# Mutations in a minibinder against a bacterial VapC toxin

The target was a bacterial VapC family toxin from a type II toxin-antitoxin system.

Target sequence: MLDIDDEARTLAEKIISNKGMPEEFPEDALHIAVAAVNGIEVIITWNIGHLNNPFTRKKIRQIVENQGYACPEICSPDELLEVKK

Starting binder sequence: SEITEELRERAEEMIEAAVEFAQERAEEEAEELEEEDEDEDEISVRVIFWLGEGPGVENMYEFTVDRNGDYRGPISREELAEKIVEFLARRQ

Folding the sequences together gives this model.
């Protein structure tokens, strides 16, 4: 079961402070951080509207990896279904 | 209802696509190790369906998928589909 701990909160703050995520979406940064610190490799979500920019996703990955974590792949169900075409 | 049945089929498709994606990733990880130990280590990929909004992690549903495509998690694949249906129904 996933939990929110200080490690996750610290990573989320780094994502925001390094401009990987707009300040208006601190909960999204926290969820990504929780996944990363727990070794989650794929996040599937409809909550990617502000992340629907490959440069934004790349920046988040760089921040997370610079902190020593593998960054989860973040995608939507629609993207997964499109690949199968 | 017809709408609920369509949502269930869509949810099952999404889970299947996620399992296939994770299975392919598990095979890629196995190749990167250059050595496989099928007796002791089972390579698997950890996945989350992040459903909905709000604080906390209660809307994040974790599971794993191994190289054979076997789904394993705290809730069953059927229960995950029900959660996705509930989410999609709320958004319509």
């Amino acid at each position: 079961m996933l939990d929110i701990d200080d490690e996750a909160r610290t990573l989320a703050e780094k994502i925001i402070s390094n401009k990987g995520m707009p300040e208006e979406f601190p909960e999204d940064a926290l969820h990504i951080a929780v996944a990363a610190v727990n070794g989650i490799e794929v996040i599937i979500t409809w909550n990617i509207g502000h992340l629907n920019n490959p440069f934004t996703r790349k920046k988040i990955r760089q921040i997370v990896e610079n902190q020593g974590y593998a960054c989860p792949e973040i995608c939507s169900p629609d993207e997964l279904l499109e690949v199968k075409k | 209802s017809e709408i609920t049945e369509e949502l269930r089929e869509r949810a099952e498709e999404m889970i299947e696509a996620a399992v296939e994606f994770a299975q392919e990733r598990a095979e890629e990880e196995a190749e990167e190790l250059e050595e496989e130990d099928e007796d002791e280590d089972e390579i698997s990929v950890r996945v989350i369906f992040w459903l909905g909004e709000g604080p906390g992690v209660e809307n994040m549903y974790e599971f794993t998928v191994d190289r054979n495509g076997d789904y394993r998690g705290p809730i069953s694949r059927e229960e995950l589909a029900e959660k996705i249906v509930e989410f999609l129904a709320r958004r319509q």

All structures, and all effects of mutations on binding, were computed rather than measured.

1. In the binder's A17S/V47A variant, predicted recognition of the target was intact. S17, in the first helix, lay against target L80 as alanine had. In the first strand, A47 kept target V42 but no longer reached target I44, which binder A18 now touched, possibly compensating for the shorter side chain. The starting design remained the running best.

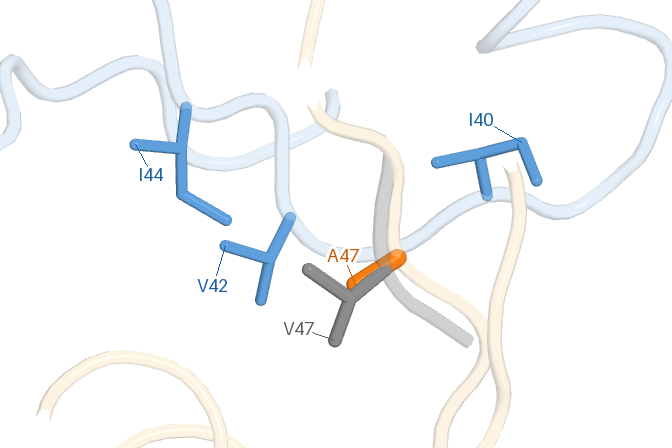
V47A beside target I40, V42 and I44, with the old side chain in gray, the new one in orange and target residues in blue. Dashes in these pictures mark polar contacts in a single prediction; the discussion ignores those that don't recur across predictions.

2. Variant V45F/F49L/L88Y showed a large loss of predicted affinity. In the first strand, F45 added target V42 to its contact with E41, and L49 added target W46 to I44. Y88, in the second helix, stayed on target W46. Binder R25 lost its salt bridge to target E41, but the contacts did not readily explain so large a drop.

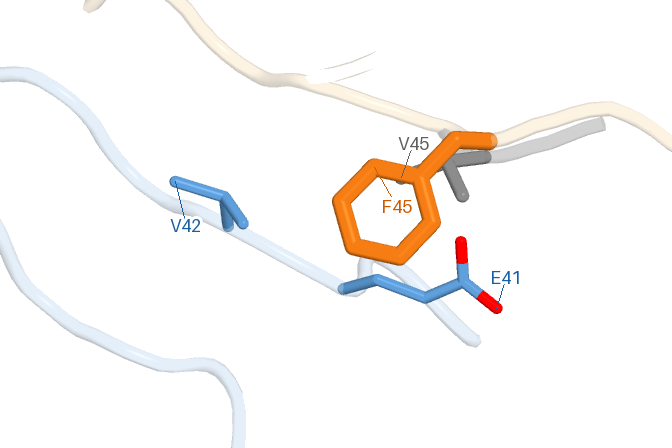
V45F beside target E41 and V42.

3. The E13S/R46T/F87Y variant's affinity was estimated to be close to that of the running best, and it was not adopted. T46 gave up arginine's hydrogen bond to the backbone of target N38 but kept the backbone pairing with target E41 and V42, suggesting that a strand-favoring residue could serve here. Y87 retained target W46, and position 13 still only grazed target L81.

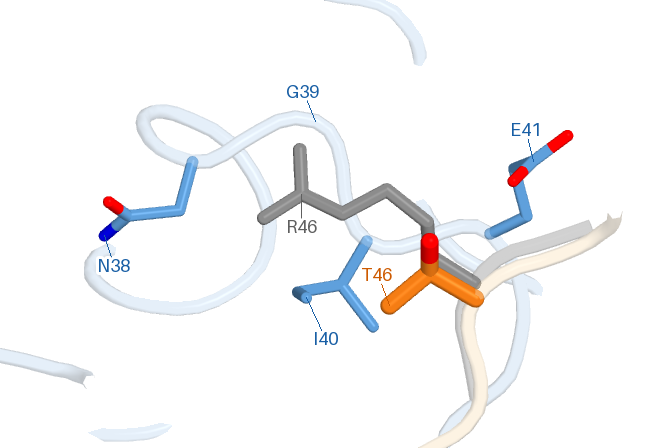
R46T beside target N38, G39, I40 and E41.

4. Mutant M14I/G56P had enhanced binding in the model and became the running best. I14, in the first helix, kept target W46 and P77 and added L81. In the loop after the first strand, P56 exchanged glycine's backbone hydrogen bond to target H31 for packing against target I4, L30, H31 and V34. Proline may have covered this largely nonpolar patch while stiffening the loop, although neither mutation was tested alone.

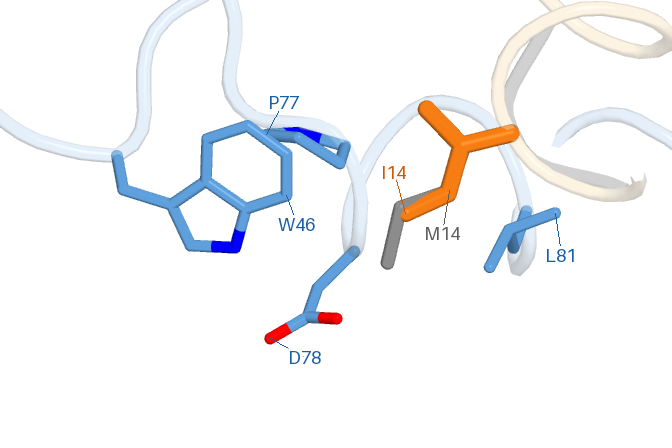
M14I beside target W46, P77, D78 and L81.

5. Relative to the running best, L51Q/G54S/P56S was predicted to bind worse. S56 lost proline's packing on target I4, L30 and V34 and, like S54, only brushed target H31. Q51 still met target W46, but placed a polar amide where leucine had been. Reduced nonpolar contact along the loop was a plausible cause.

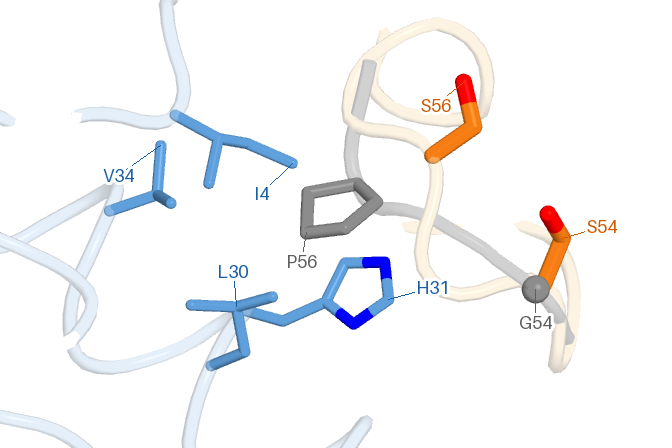
P56S and G54S beside target I4, L30, H31 and V34.

6. E29S/R91K appeared neutral for predicted binding and was not kept. S29 removed a negative charge in the first helix that had been close to target E41, while K91, in the second helix, largely withdrew from target W46. Either both changes mattered little, or relief of repulsion offset the lost packing.

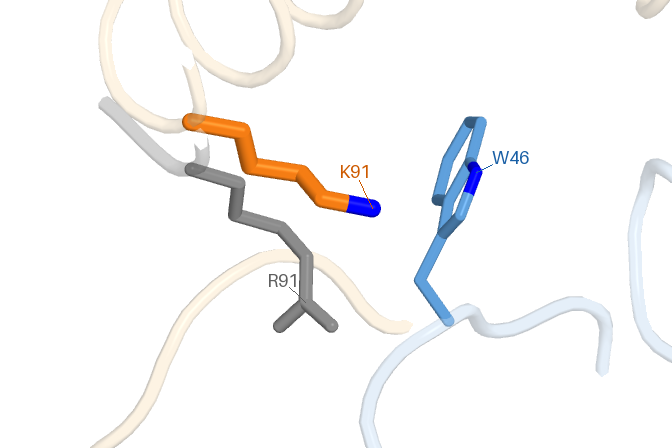
R91K beside target W46.

7. In the E24R/V47P/V57R variant, predicted recognition of the target was better, and all three mutations were carried forward. Loop position 57 moved from target M1 to I4, and binder G54 and N59 gained hydrogen bonds to target H31. R24 scarcely reached target V83. P47 loosened the packing on target V42 and I44, and binder R46 lost its backbone bond to V42. The loop's gains may have outweighed a cost in the strand.

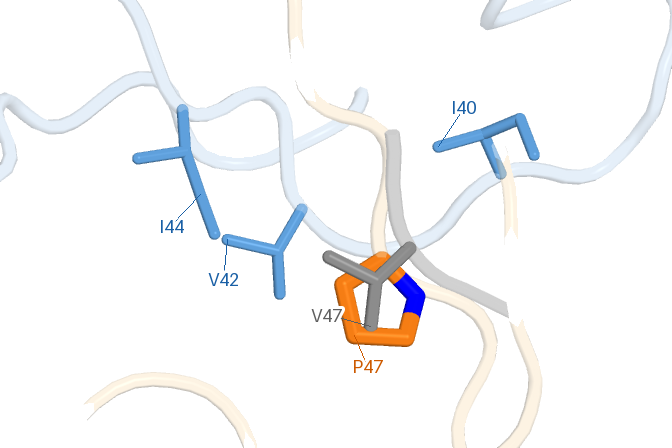
V47P beside target I40, V42 and I44.

8. Variant E27Q/E53P/R57S roughly matched the running best in predicted affinity and did not replace it. Neither Q27 nor P53 held a steady target contact. S57 only skimmed target M1, L2 and I4, whereas arginine had rested on I4, suggesting that a long side chain at 57 was dispensable in this combination.

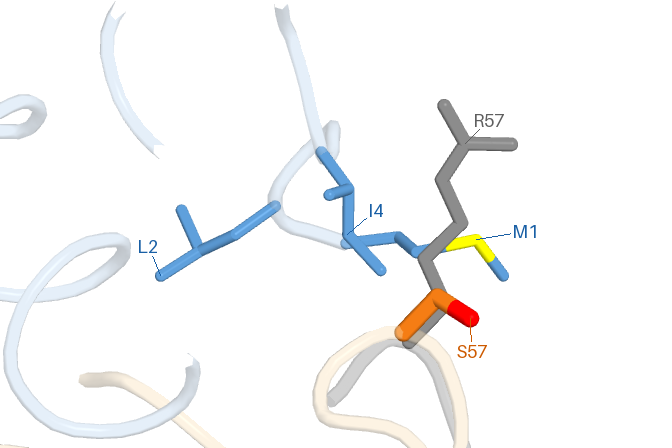
R57S beside target M1, L2 and I4.

9. The A17M/I48L/F87W variant's affinity was estimated to be lower than that of the running best. L48 preserved the strand's backbone bonds to target V42 and I44 but lost side-chain contact with target I43, which a beta-branched residue may fit better. M17 shifted from target L80 to L81, and W87 kept target W46 but lost N47, so any of the three could have contributed.

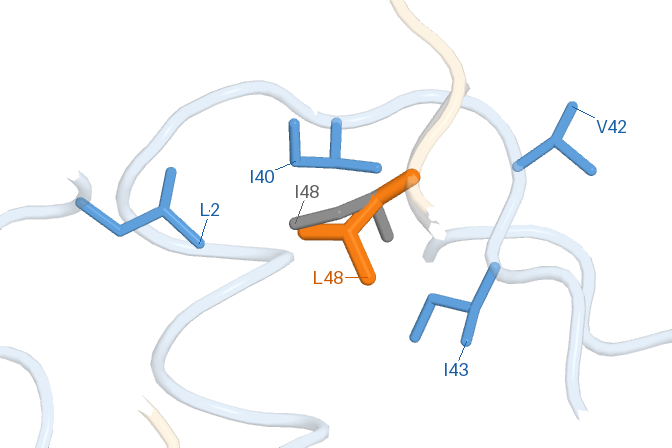
I48L beside target L2, I40, V42 and I43.

10. Mutant F49A/G54K/R91K had greatly diminished binding in the model. The binder shifted on the target, A49 hardly reached target I44, and K54 lost glycine's backbone bond to target H31. K91 left target W46, and binder R46 lost its backbone pairing with target E41. Because R91K had been tolerated in candidate 6, removal of the aromatic ring or of the flexible glycine was the likelier cause.

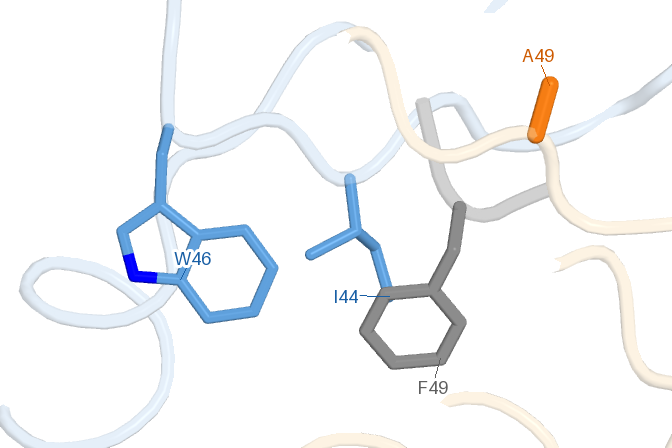
F49A beside target I44 and W46.

11. Relative to the running best, L51A/I84H/R91F was predicted to bind far worse. Binder L51 and R91 had both lain against target W46, with binder I84 at its edge, so the mutations together may have disrupted the site that received this tryptophan. The complex could not be modelled reliably, leaving the new contacts unknown.

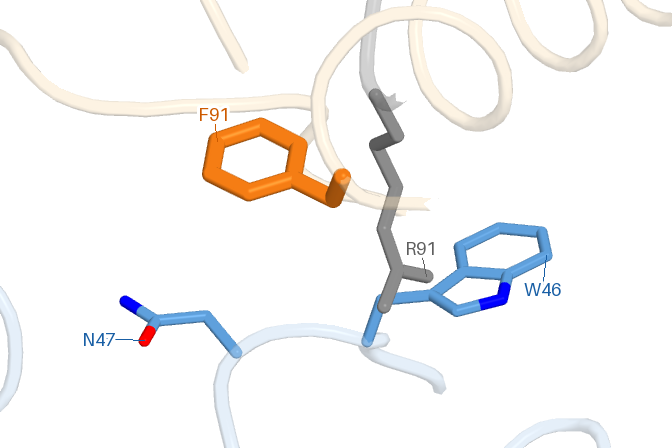
R91F beside target W46 and N47.

12. R46M/L51I/N59Q appeared to hurt predicted binding severely. M46 still touched target I40 but lost the hydrogen bonds to target N38 and E41. I51 drew back from target W46, and Q59 lost asparagine's hydrogen bond to target H31. Since candidate 3 had tolerated losing the N38 bond, the weaker strand pairing and loop contacts were more plausible explanations.

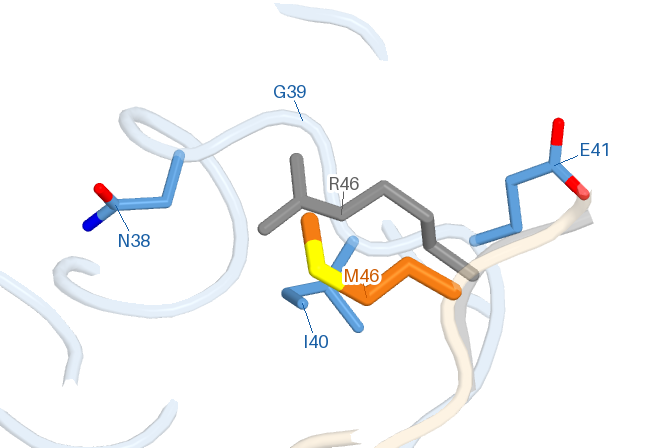
R46M beside target N38, G39, I40 and E41.

13. In the P47V/I48E/R57F variant, predicted recognition of the target was poorer. V47 restored packing on target V42 and I44. E48 formed a hydrogen bond to target H31 but lost target L2 and I43, while binder G54 and N59 lost their own bonds to H31. F57 made no lasting contact. A carboxylate at the mostly nonpolar site around binder position 48 may have cost more than valine recovered.

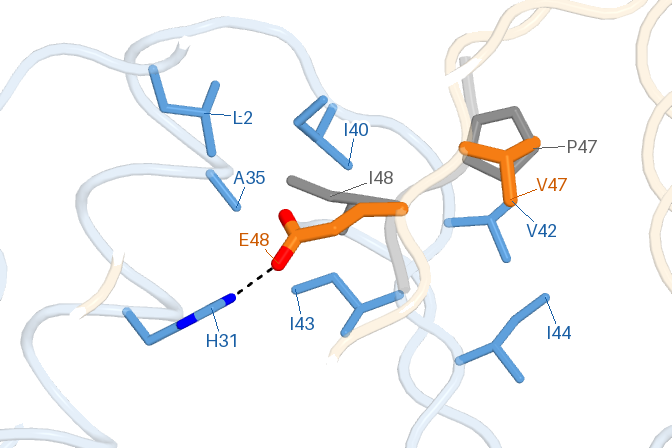
I48E and P47V beside target L2, H31, I40, V42, I43 and I44.

14. Variant R57M/E62V showed a loss of predicted affinity. M57 kept target I4 and added L2. In the second strand, V62 could not reproduce glutamate's hydrogen bond to the backbone of target M1 and only grazed target I40. Losing that bond, or a positive charge near the target's acidic N-terminal segment, may have contributed.

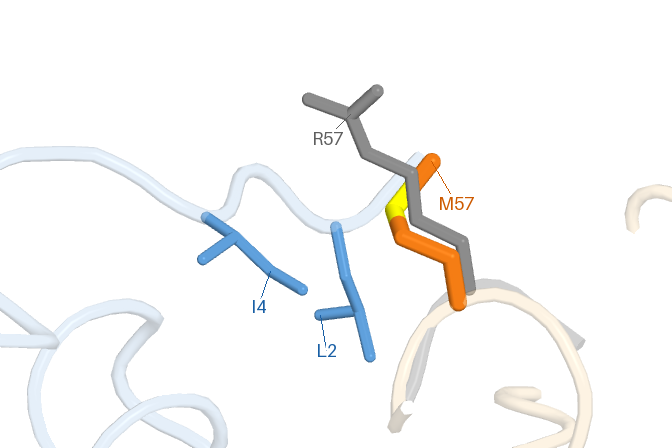
R57M beside target L2 and I4.

15. The I48V/A81L variant's affinity was estimated to be far lower than that of the running best. V48 lost target L2 but kept target I40, I43 and the backbone pairing. Binder N59 lost target H31, and binder E13 lost target L81. Binder position 81, in the second helix, had no steady target contact before or after. A bulkier residue there may have disturbed the binder's own packing, but the contacts did not establish this.

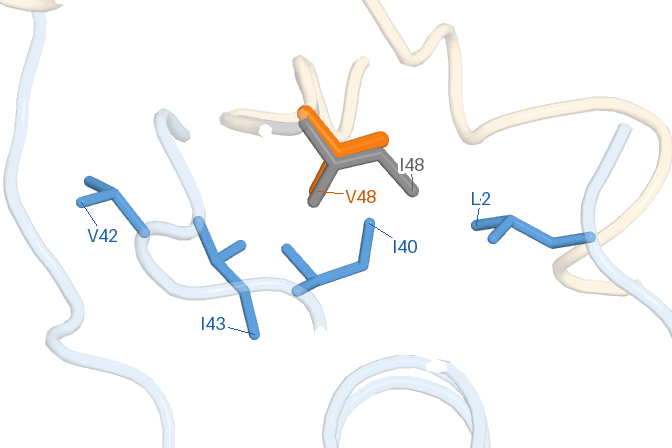
I48V beside target L2, I40, V42 and I43.

16. Mutant P47Y/I48F/L88Y had sharply diminished binding in the model. Y47 lay on target E41 and V42, F48 reached target A35 while losing L2, and Y88 added a hydrogen bond to target W46. However, binder F21 lost target V42, and binder R46 and G54 each lost a backbone hydrogen bond, to target E41 and H31 respectively. The added rings may have crowded their neighbors out of position.

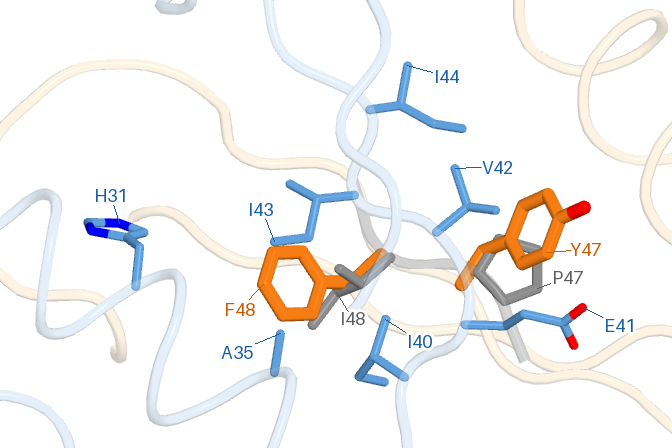
I48F and P47Y beside target A35, I40, E41, V42 and I43.

17. Relative to the running best, A17V/I48Y/W50F was predicted to bind much worse. At the end of the first strand, F50 kept its backbone bonds but lost tryptophan's hydrogen bond to target H31 and its packing on target D28, I43 and I48. Binder N59 also lost H31. V17 added target K84 and Y48 added target A35. Both the missing indole and the extra bulk at binder position 48 were plausible causes.

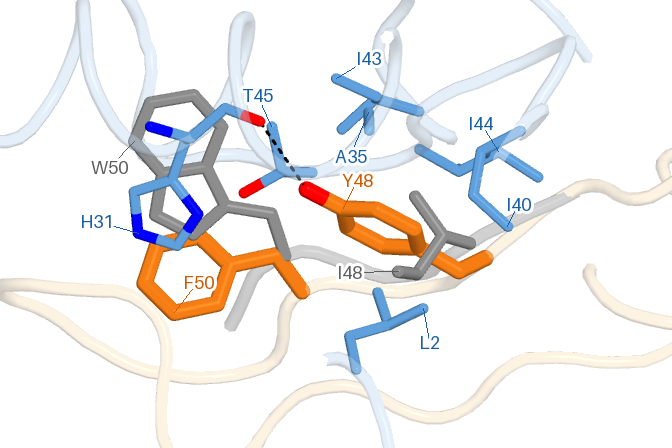
W50F and I48Y beside target L2, H31, A35, I40, I43 and T45.

18. P47V/I48V/N59S appeared to help predicted binding, and this candidate became the running best. V47 packed against target V42 and I44, and binder R46 regained its backbone bond to V42, consistent with valine suiting a strand better than proline. V48 kept target I40 and I43, binder M60 gained I43, and S59 preserved the hydrogen bond to target H31. P47V and I48V had each occurred in a poorer candidate, so the accompanying mutations evidently mattered.

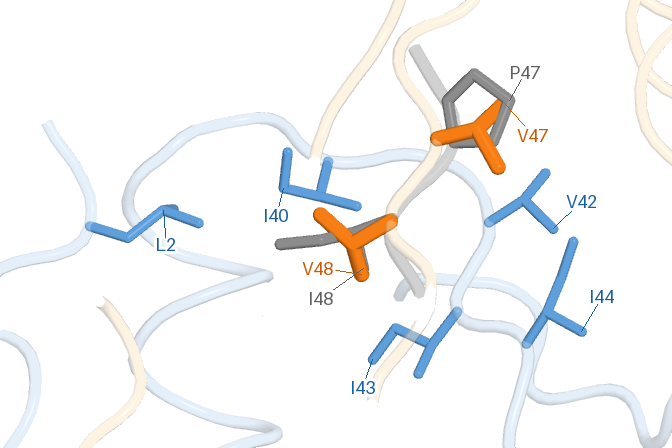
I48V and P47V beside target L2, I40, V42, I43 and I44.

Candidate 18 was the best overall and differed from the start by M14I/E24R/I48V/G56P/V57R/N59S. Its predicted binding was far better than that of the starting design, and its interface was modelled with confidence.

Final binder sequence: SEITEELRERAEEIIEAAVEFAQRRAEEEAEELEEEDEDEDEISVRVVFWLGEGPPRESMYEFTVDRNGDYRGPISREELAEKIVEFLARRQ

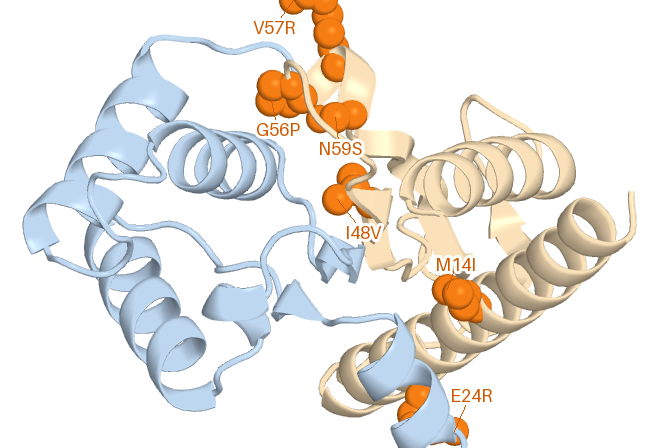
The final complex, with the target in pale blue, the binder in pale orange and side chains that differ from the start as orange spheres.

The predictions favored a binder strand at positions 46 to 50 that paired its backbone with target E41 to T45. Compact, beta-branched nonpolar residues at 47 and 48 suited target I40 and V42 to I44, followed by phenylalanine at 49 and tryptophan at 50. Candidates with leucine, glutamate or an aromatic ring at 48, or smaller residues at 49 or 50, fared worse, although all carried other mutations.

Beside the strand, the predictions favored surrounding target W46 with the nonpolar binder residues I14, F49, L51, F87 and L88, and covering target L80 with A17 and F21. Near target H31, the preferred loop had glycine at 54, proline at 56 and a small hydrogen-bonding residue at 59. Charges at binder positions 13, 29 and 46 could be removed in some combinations with little change. The predictions disfavored combinations that replaced binder L51, put tyrosine at 88 or enlarged A81, and those that added bulky contacts at the expense of strand pairing or hydrogen bonds to target H31.